# Side-chain edits in a minibinder designed against RNA pyrophosphohydrolase

The target was RNA pyrophosphohydrolase, or possibly one domain of it. The site combined strand and loop residues near its N-terminus with two more distant loop and strand segments.

Target sequence: MEPELPRDLPLFERRAVRLVVLDATDRVLLFHTRDPDHPVLGTWWELPGGGLDPGETYLEAAVRELREETGIVVAPAQVGAPTWRRRASFRHRQRRHLQDEVVVPVRLPGPGPDVDEAHRLDYEVEDYFGFRWWPVAEVVADRPRCYPGRLPELLPAFLAGEEIDEPFELWS

Starting 64-residue binder: GFEIDEYVREYIEDLIKYEGDLEATIEQALRGYRALGISPEDEERLVAFVREEFARWEAERAAR

Here is the predicted structure of the unmutated complex.
């Protein structure tokens, strides 16, 4: 059972996938973003990802979300096991989300390409400041503000293949 | 008070796409807005709106 959630916005429950997209030079793809409805949150760096469609597996969602957000196309075999599981709540626009998330690694064979923003939804473009292929060592050392919030802390264990059952996170 | 405004409409539209099923959509919509403490009368209005929006969504899919 999760703790009681803030009663601030209508609750929107869904299952989602988050992607740790790692290139051949040990860099991870993060998006620099904000929520214009909640400026007090400032800006942060987040993993690509999104909600599962009806009937969709996490694998199908990972491939679809990556293409939609970046234009990067991967084979299902490039998507690794969902060894990081979490449940989180956060405000997004005019909703309070409650999400069961799995995190999967996606390993690319070459250096991270330029991200094709043309596939992003219009509202994602408005909230989006850009992308960066972060050296993993820099994420760990600099600890930028992230979603998931513990990404800088947990990234090394995740990339080593450890199973992570993250405690509930009230991110915002 | 509770009003069917643009935010409620956007919420229901997204929920319909996510659930793809009328009864599941109604159940989640009620859970979502009960978190805010809406009245039983407002719950009835919400359900009626969900039914109307779901029918519109179905008609749009059939026309494709």
């Amino acid at each position: 059972m999760e703790p009681e959630l803030p009663r601030d916005l209508p609750l929107f429950e869904r299952r989602a996938v988050r992607l740790v997209v790692l290139d051949a030079t040990d860099r991870v793809l993060l998006f620099h973003t904000r929520d214009p409805d909640h400026p007090v949150l400032g800006t942060w760096w987040e993993l690509p990802g999104g909600g599962l469609d009806p009937g969709e597996t996490y694998l199908e969602a990972a491939v679809r979300e990556l293409r939609e957000e970046t234009g990067i196309v991967v084979a299902p075999a490039q998507v690794g096991a969902p060894t990081w599981r979490r449940r989180a709540s956060f405000r997004h626009r005019q909703r309070r989300h409650l999400q069961d998330e799995v995190v999967v690694p996606v390993r690319l064979p070459g250096p991270g390409p330029d991200v094709d923003e043309a596939h992003r939804l219009d509202y994602e473009v408005e909230d989006y400041f850009g992308f960066r292929w972060w050296p993993v060592a820099e994420v760990v050392a600099d600890r930028p503000r992230c979603y998931p919030g513990r990404l800088p802390e947990l990234l090394p264990a995740f990339l080593a293949g450890e199973e992570i059952d993250e405690p509930f996170e009230l991110w915002s | 008070g509770f009003e069917i405004d643009e935010y409620v409409r956007e919420y229901i539209e997204d929920l319909i796409k996510y659930e793809g099923d009328l009864e599941a959509t109604i159940e989640q919509a009620l859970r979502g807005y009960r978190a805010l403490g809406i009245s039983p009368e407002d719950e009835e209005r919400l359900v009626a709106f969900v039914r109307e929006e779901f029918a519109r969504w179905e008609a749009e899919r059939a026309a494709r």

Binder helix 1 lay against target Phe12, Arg14 and Arg95, while helix 2 followed the target from Arg7 to Glu13. All structures and binding changes were computational predictions, with no confirmation by measurement. Each trial edited the best binder so far, called the baseline, and edits were carried forward only where stated.

## Contacts along the target's N-terminal loop and strand

Trial 1 combined K17E and L36M. Binder Lys17, in helix 1, had grazed target Pro54, and Leu36, in helix 2, had packed against target Leu9 and Pro10. Computationally, the variant bound more favorably than the baseline, and both edits were kept. Glu17 remained peripheral, while Met36 also reached target Asp8. Flexible methionine may have fitted the loop better, or the charge reversal may have suited this arginine-rich site; the two effects were not separated.

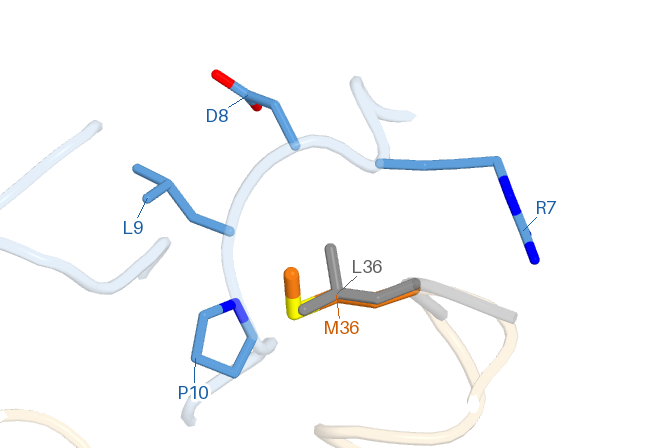
L36M beside target Arg7, Asp8, Leu9 and Pro10, with the old side chain in gray, the new one in orange and target residues in blue. Dashes in these pictures mark polar contacts in a single prediction; some don't hold up in repeat predictions, and the text doesn't count them.

Trial 2 paired E19I with G32N. Binder Glu19 had lightly brushed target Pro54, and Gly32 had formed a backbone-to-backbone hydrogen bond with target Leu11. The computed outcome was strongly negative for binding. No reliable complex emerged. Backbones this close leave little space for a side chain, so Asn32 was a plausible cause, although Ile19 may have contributed.

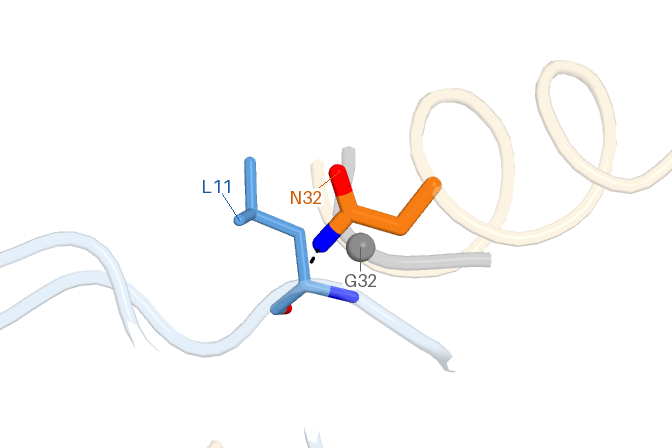
G32N beside target Leu11.

Trial 3 made G32S alone, at the same glycine bonded to target Leu11. Relative to the baseline, predicted binding deteriorated sharply. Ser32 hydrogen-bonded to the Leu11 backbone and packed against target Pro10 and Leu11. Elsewhere, binder Tyr18 gained contact with target Phe12, while binder Tyr11 lost target Arg95. Even a small side chain apparently disturbed how the binder sat.

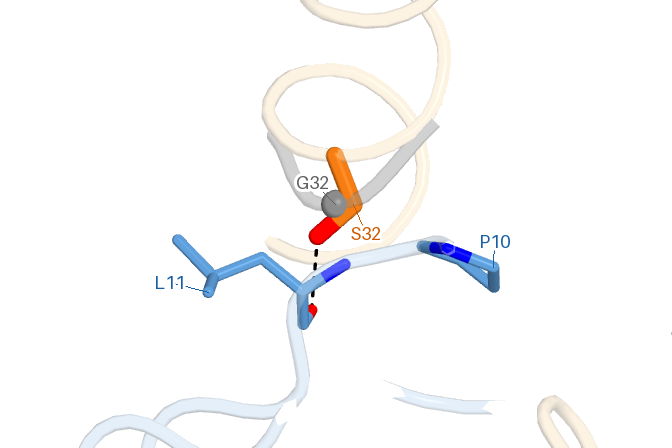
G32S with target Pro10 and Leu11.

Trial 4 introduced Q28I and M36F. Binder Gln28 had packed against target Glu13 and hydrogen-bonded to its backbone, while Met36 had covered target Asp8 through Pro10. The pair was a major setback for predicted binding. The binder could not be placed with confidence. Isoleucine has no side-chain hydrogen-bonding group, and a rigid phenyl ring may have fitted the loop poorly; either could have been responsible.

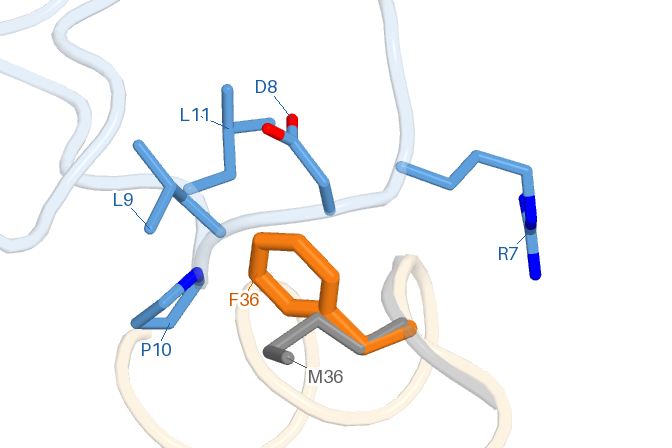
M36F, laid onto the baseline pose, with target Arg7 through Leu11.

## Helix 1 near target Arg95 and helix 2 near target Glu13

Trial 5 made E10D, shortening a binder glutamate that had only slight contact with target Arg95. With this edit, modelled binding was greatly weakened. Asp10 kept both the charge and the marginal contact, so the contacts did not explain the loss.

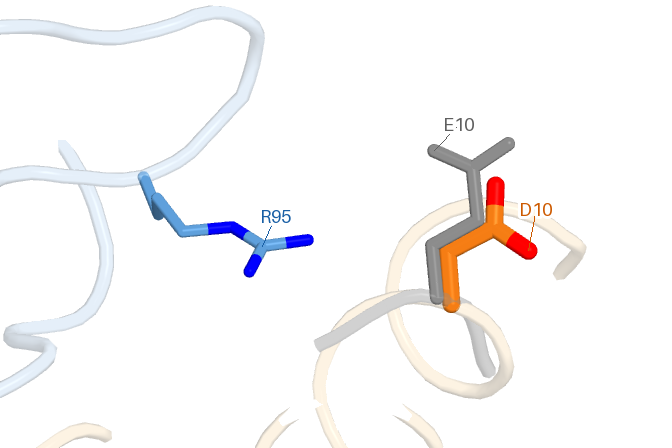
E10D near target Arg95.

Trial 6 combined Q28H and R31Y. Both binder residues had engaged target Glu13, Gln28 through its backbone and Arg31 through a salt bridge. The variant was predicted to be a much poorer binder. Its placement was uncertain. Tyrosine cannot form the salt bridge, and histidine may have lacked the reach for glutamine's hydrogen bond.

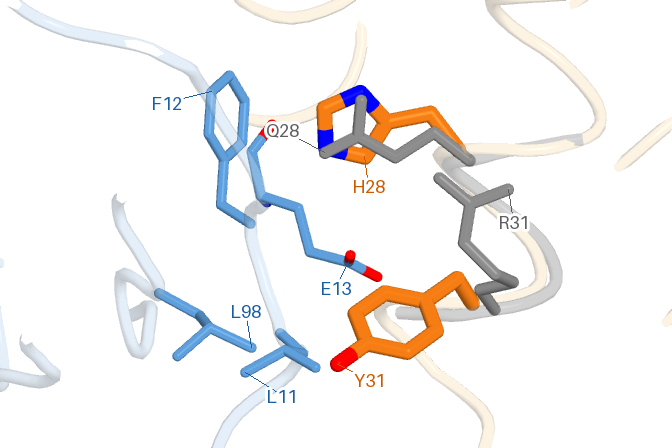
Q28H and R31Y, laid onto the baseline pose, with target Leu11, Phe12, Glu13 and Leu98.

Trial 7 made Y11L. Binder Tyr11 had packed against target Pro10, Leu11, Phe12 and Arg95 and hydrogen-bonded to the Leu11 backbone. Computationally, the variant bound far less favorably than the baseline. No dependable binding mode was found. Leucine is hydrophobic but probably could not span this patch as a flat aromatic ring did.

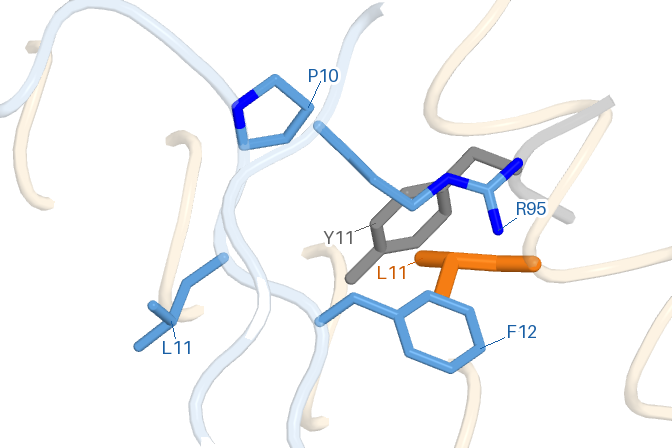
Y11L, laid onto the baseline pose, with target Pro10, Leu11, Phe12 and Arg95.

Trial 8 paired E10Q with Y11R, replacing the binder glutamate beside target Arg95 and the tyrosine lying between target Pro10 and Arg95. The computed effect on binding was heavily negative. The model did not settle on a complex. Removing an acid and adding a base near Arg95 may have been repulsive, and the ring was lost as well.

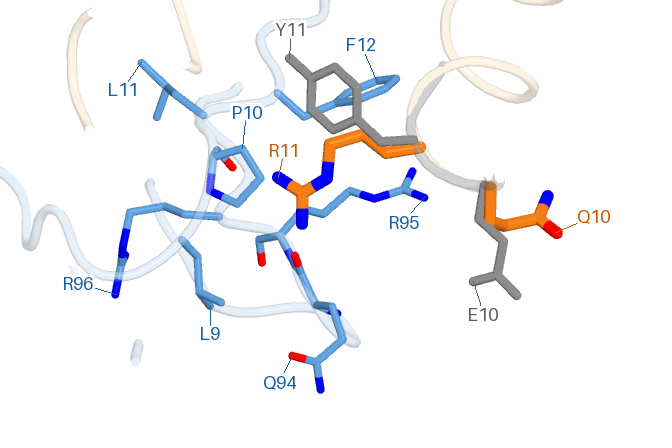
E10Q and Y11R, laid onto the baseline pose, with target Leu9 through Phe12 and Gln94 through Arg96.

Trial 9 made E10S, again at the binder glutamate skimming target Arg95. Against the baseline, predicted binding fell steeply. Ser10 made no persistent target contact. Since aspartate had also fared badly, charge alone seemed insufficient; glutamate's length or its greater helix propensity may have mattered.

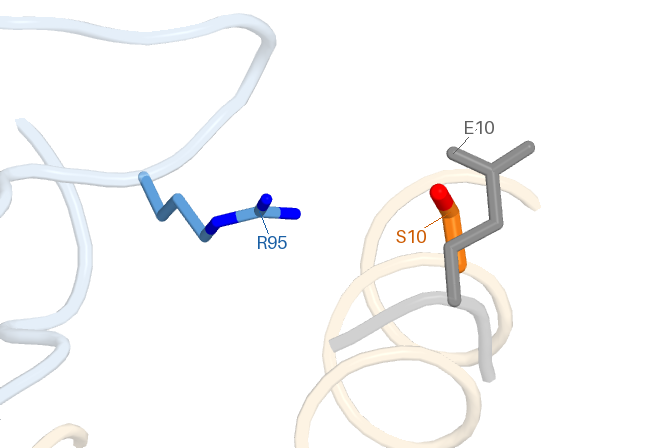
E10S near target Arg95.

## The flanks of the interface

Trial 10 introduced Y18D and Y33F. Binder Tyr18 had packed against target Arg14 and Leu52 and hydrogen-bonded to the target Arg15 backbone, while Tyr33 had rested on target Pro10. Together, the edits were a severe setback for modelled binding. No trustworthy arrangement resulted. Aspartate lacks tyrosine's reach and surface, making Y18D the likelier cause, though Y33F was not isolated.

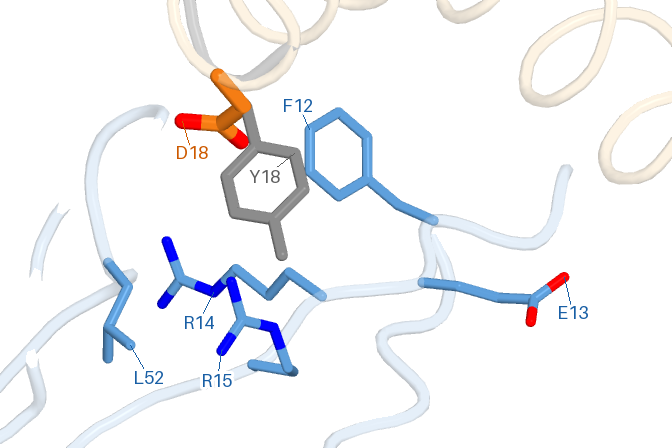
Y18D, laid onto the baseline pose, with target Phe12 through Arg15 and Leu52.

Trial 11 made R34W in helix 2, where binder Arg34 had scarcely reached target Arg7. When tryptophan was introduced, predicted binding was much weakened. The binder's position became uncertain. The original contact did not account for this, although a bulky hydrophobe may have been ill suited to a peripheral site.

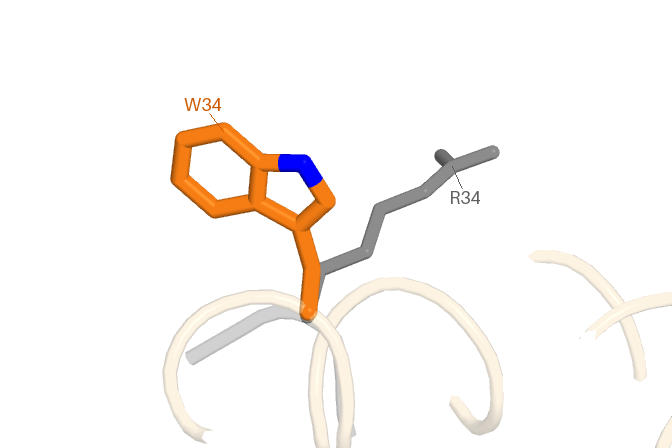
R34W, with no target residue close enough to be drawn.

Trial 12 made Y7D in helix 1, where binder Tyr7 had packed against target Gln94. The variant was predicted to be a better binder and became the baseline. Asp7 still contacted Gln94 and gained no new partner. The ring was apparently unnecessary, and added negative charge may have complemented the nearby target arginines.

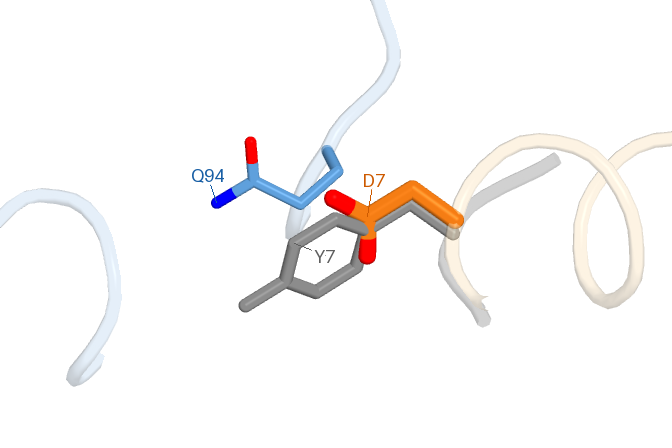
Y7D against target Gln94.

## Contacts around target Leu11 through Arg15

Trial 13 combined E10A and G32E, replacing the binder glutamate near target Arg95 and the glycine bonded to target Leu11. Computationally, the variant bound much less favorably. It had no well-defined pose. Glu32 probably crowded the target strand, but single edits at both positions had already been costly, so the cause was ambiguous.

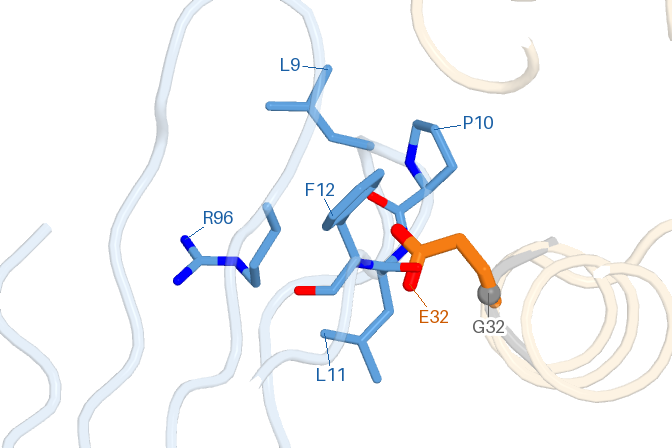
G32E, laid onto the baseline pose, with target Leu9 through Phe12 and Arg96.

Trial 14 paired Y18I with G32Y. Binder Tyr18 had contacted target Arg14, Arg15 and Leu52, and Gly32 had met the target Leu11 backbone. The computed outcome for binding was markedly negative. No credible complex was obtained. Isoleucine could not supply the hydrogen bond to Arg15, and tyrosine was probably too large for position 32.

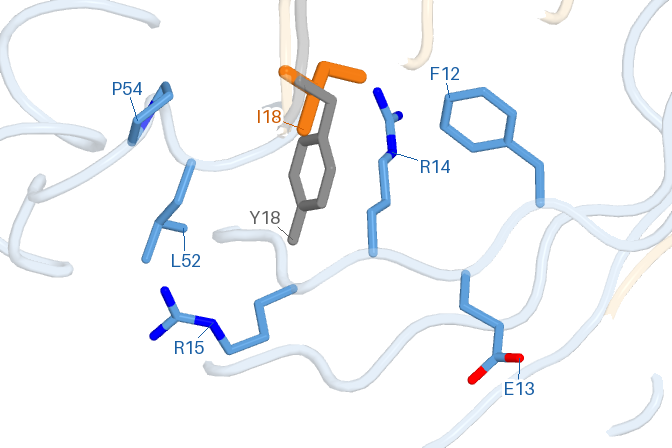
Y18I, laid onto the baseline pose, with target Phe12 through Arg15, Leu52 and Pro54.

Trial 15 made Y11E, replacing the binder ring that had contacted target Pro10 through Phe12 and Arg95. Relative to the baseline, predicted binding deteriorated greatly. Placement was again unreliable. Although glutamate could in principle pair with Arg95, this position seemed to need aromatic packing more than complementary charge.

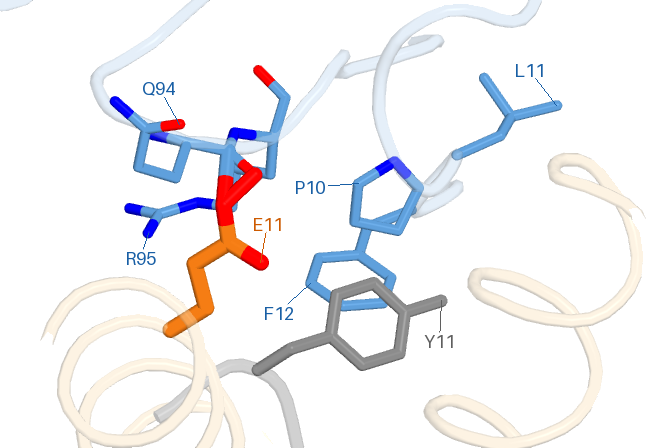
Y11E with target Pro10, Leu11, Phe12, Gln94 and Arg95.

Trial 16 introduced E17A and R31E. Binder Glu17 had grazed target Pro54, and Arg31 had formed the salt bridge with target Glu13. This combination was a large setback for predicted binding. Ala17 had no lasting contact, and Glu31 put a negative charge close to Glu13. Turning attraction into repulsion was the likeliest explanation, though Ala17 may have contributed.

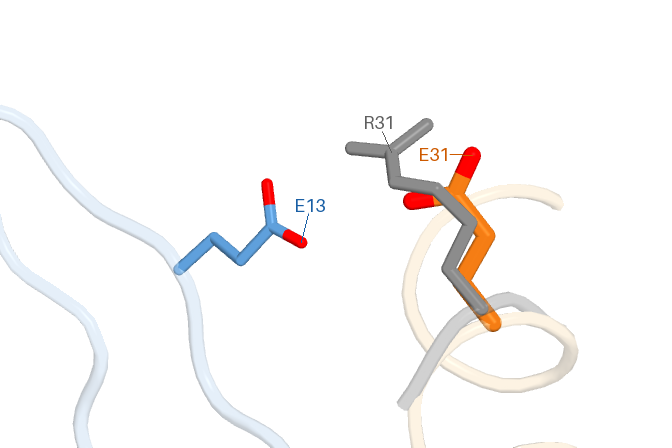
R31E beside target Glu13.

Trial 17 combined Y11F and A35R. Binder Tyr11 had packed between target Pro10 and Arg95 and hydrogen-bonded to the target Leu11 backbone, while the Ala35 backbone had bonded to target Arg7. With both edits, modelled binding improved, and they were carried forward. Phe11 preserved the packing without the hydrogen bond. Arg35 bonded to the backbones of target Leu5 and Pro6 and packed against Arg7 and Leu11, despite sharing Arg7's charge. The tyrosine hydroxyl thus seemed dispensable in this setting, although neither edit could be credited alone.

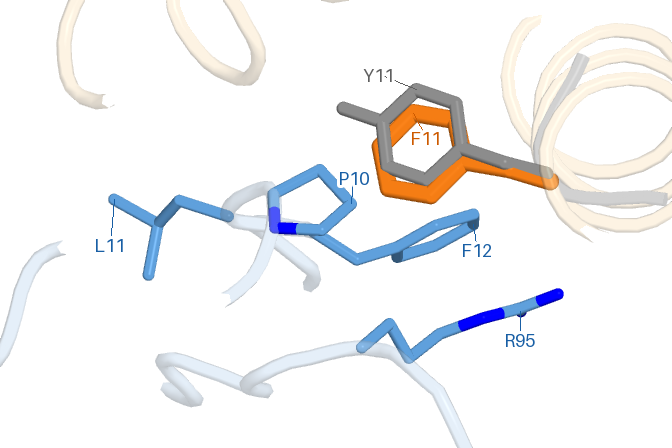
Y11F with target Pro10, Leu11, Phe12 and Arg95.

Trial 18 made Y18W. Binder Tyr18 had packed against target Phe12 and Arg14 and hydrogen-bonded to the target Arg15 backbone. The variant was expected to be a far poorer binder than the baseline. Trp18 packed against target Arg14, Arg15, Leu52 and Asp53 but lost the hydrogen bond and the Phe12 contact. The larger ring evidently did not compensate.

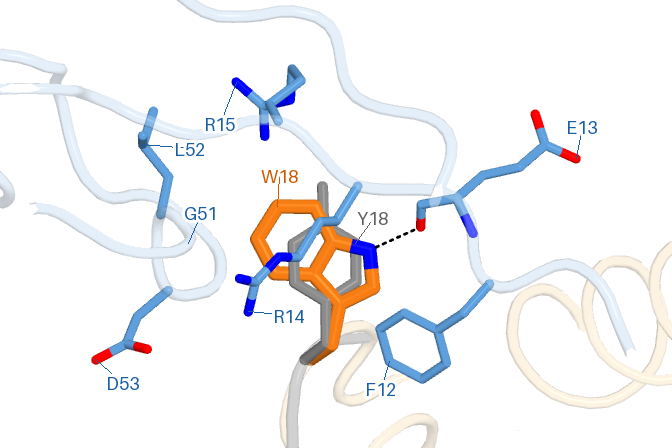
Y18W with target Phe12 through Arg15 and Gly51 through Asp53.

## The interface as a whole

The best design came from trial 17 and carried Y7D, Y11F, K17E, A35R and L36M. It was predicted to bind far better than the starting binder, with a confidently modelled interface.

Final binder: GFEIDEDVREFIEDLIEYEGDLEATIEQALRGYRRMGISPEDEERLVAFVREEFARWEAERAAR

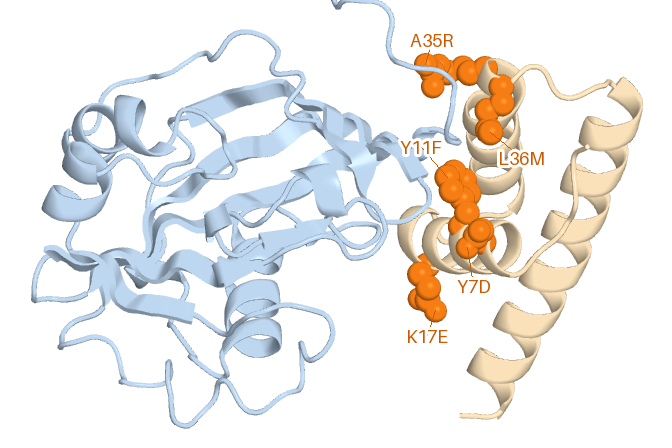
The final complex, with the target in pale blue, the binder in pale orange and side chains that differ from the start as orange spheres.

In helix 1, the predictions favored an aromatic ring at binder position 11 against target Pro10 through Phe12 and Arg95, and Tyr18 reaching the target Arg15 backbone. Glutamate was preferred at position 10 and aspartate over tyrosine at 7. Binder Asp14, salt-bridged to target Arg95, and Leu15, against target Phe12, supported the interface but were never varied.

In helix 2, they favored Gly32 against the target Leu11 backbone, with Gln28 and positively charged Arg31 at target Glu13. Long, flexible Arg35 and Met36 appeared to suit the target's N-terminal loop, although each, like Glu17, arrived in a paired edit. The predictions argued against any side chain at binder position 32, non-aromatic residues at 11, replacement of Glu10 or Tyr18, tryptophan at 34, and an acid facing target Glu13.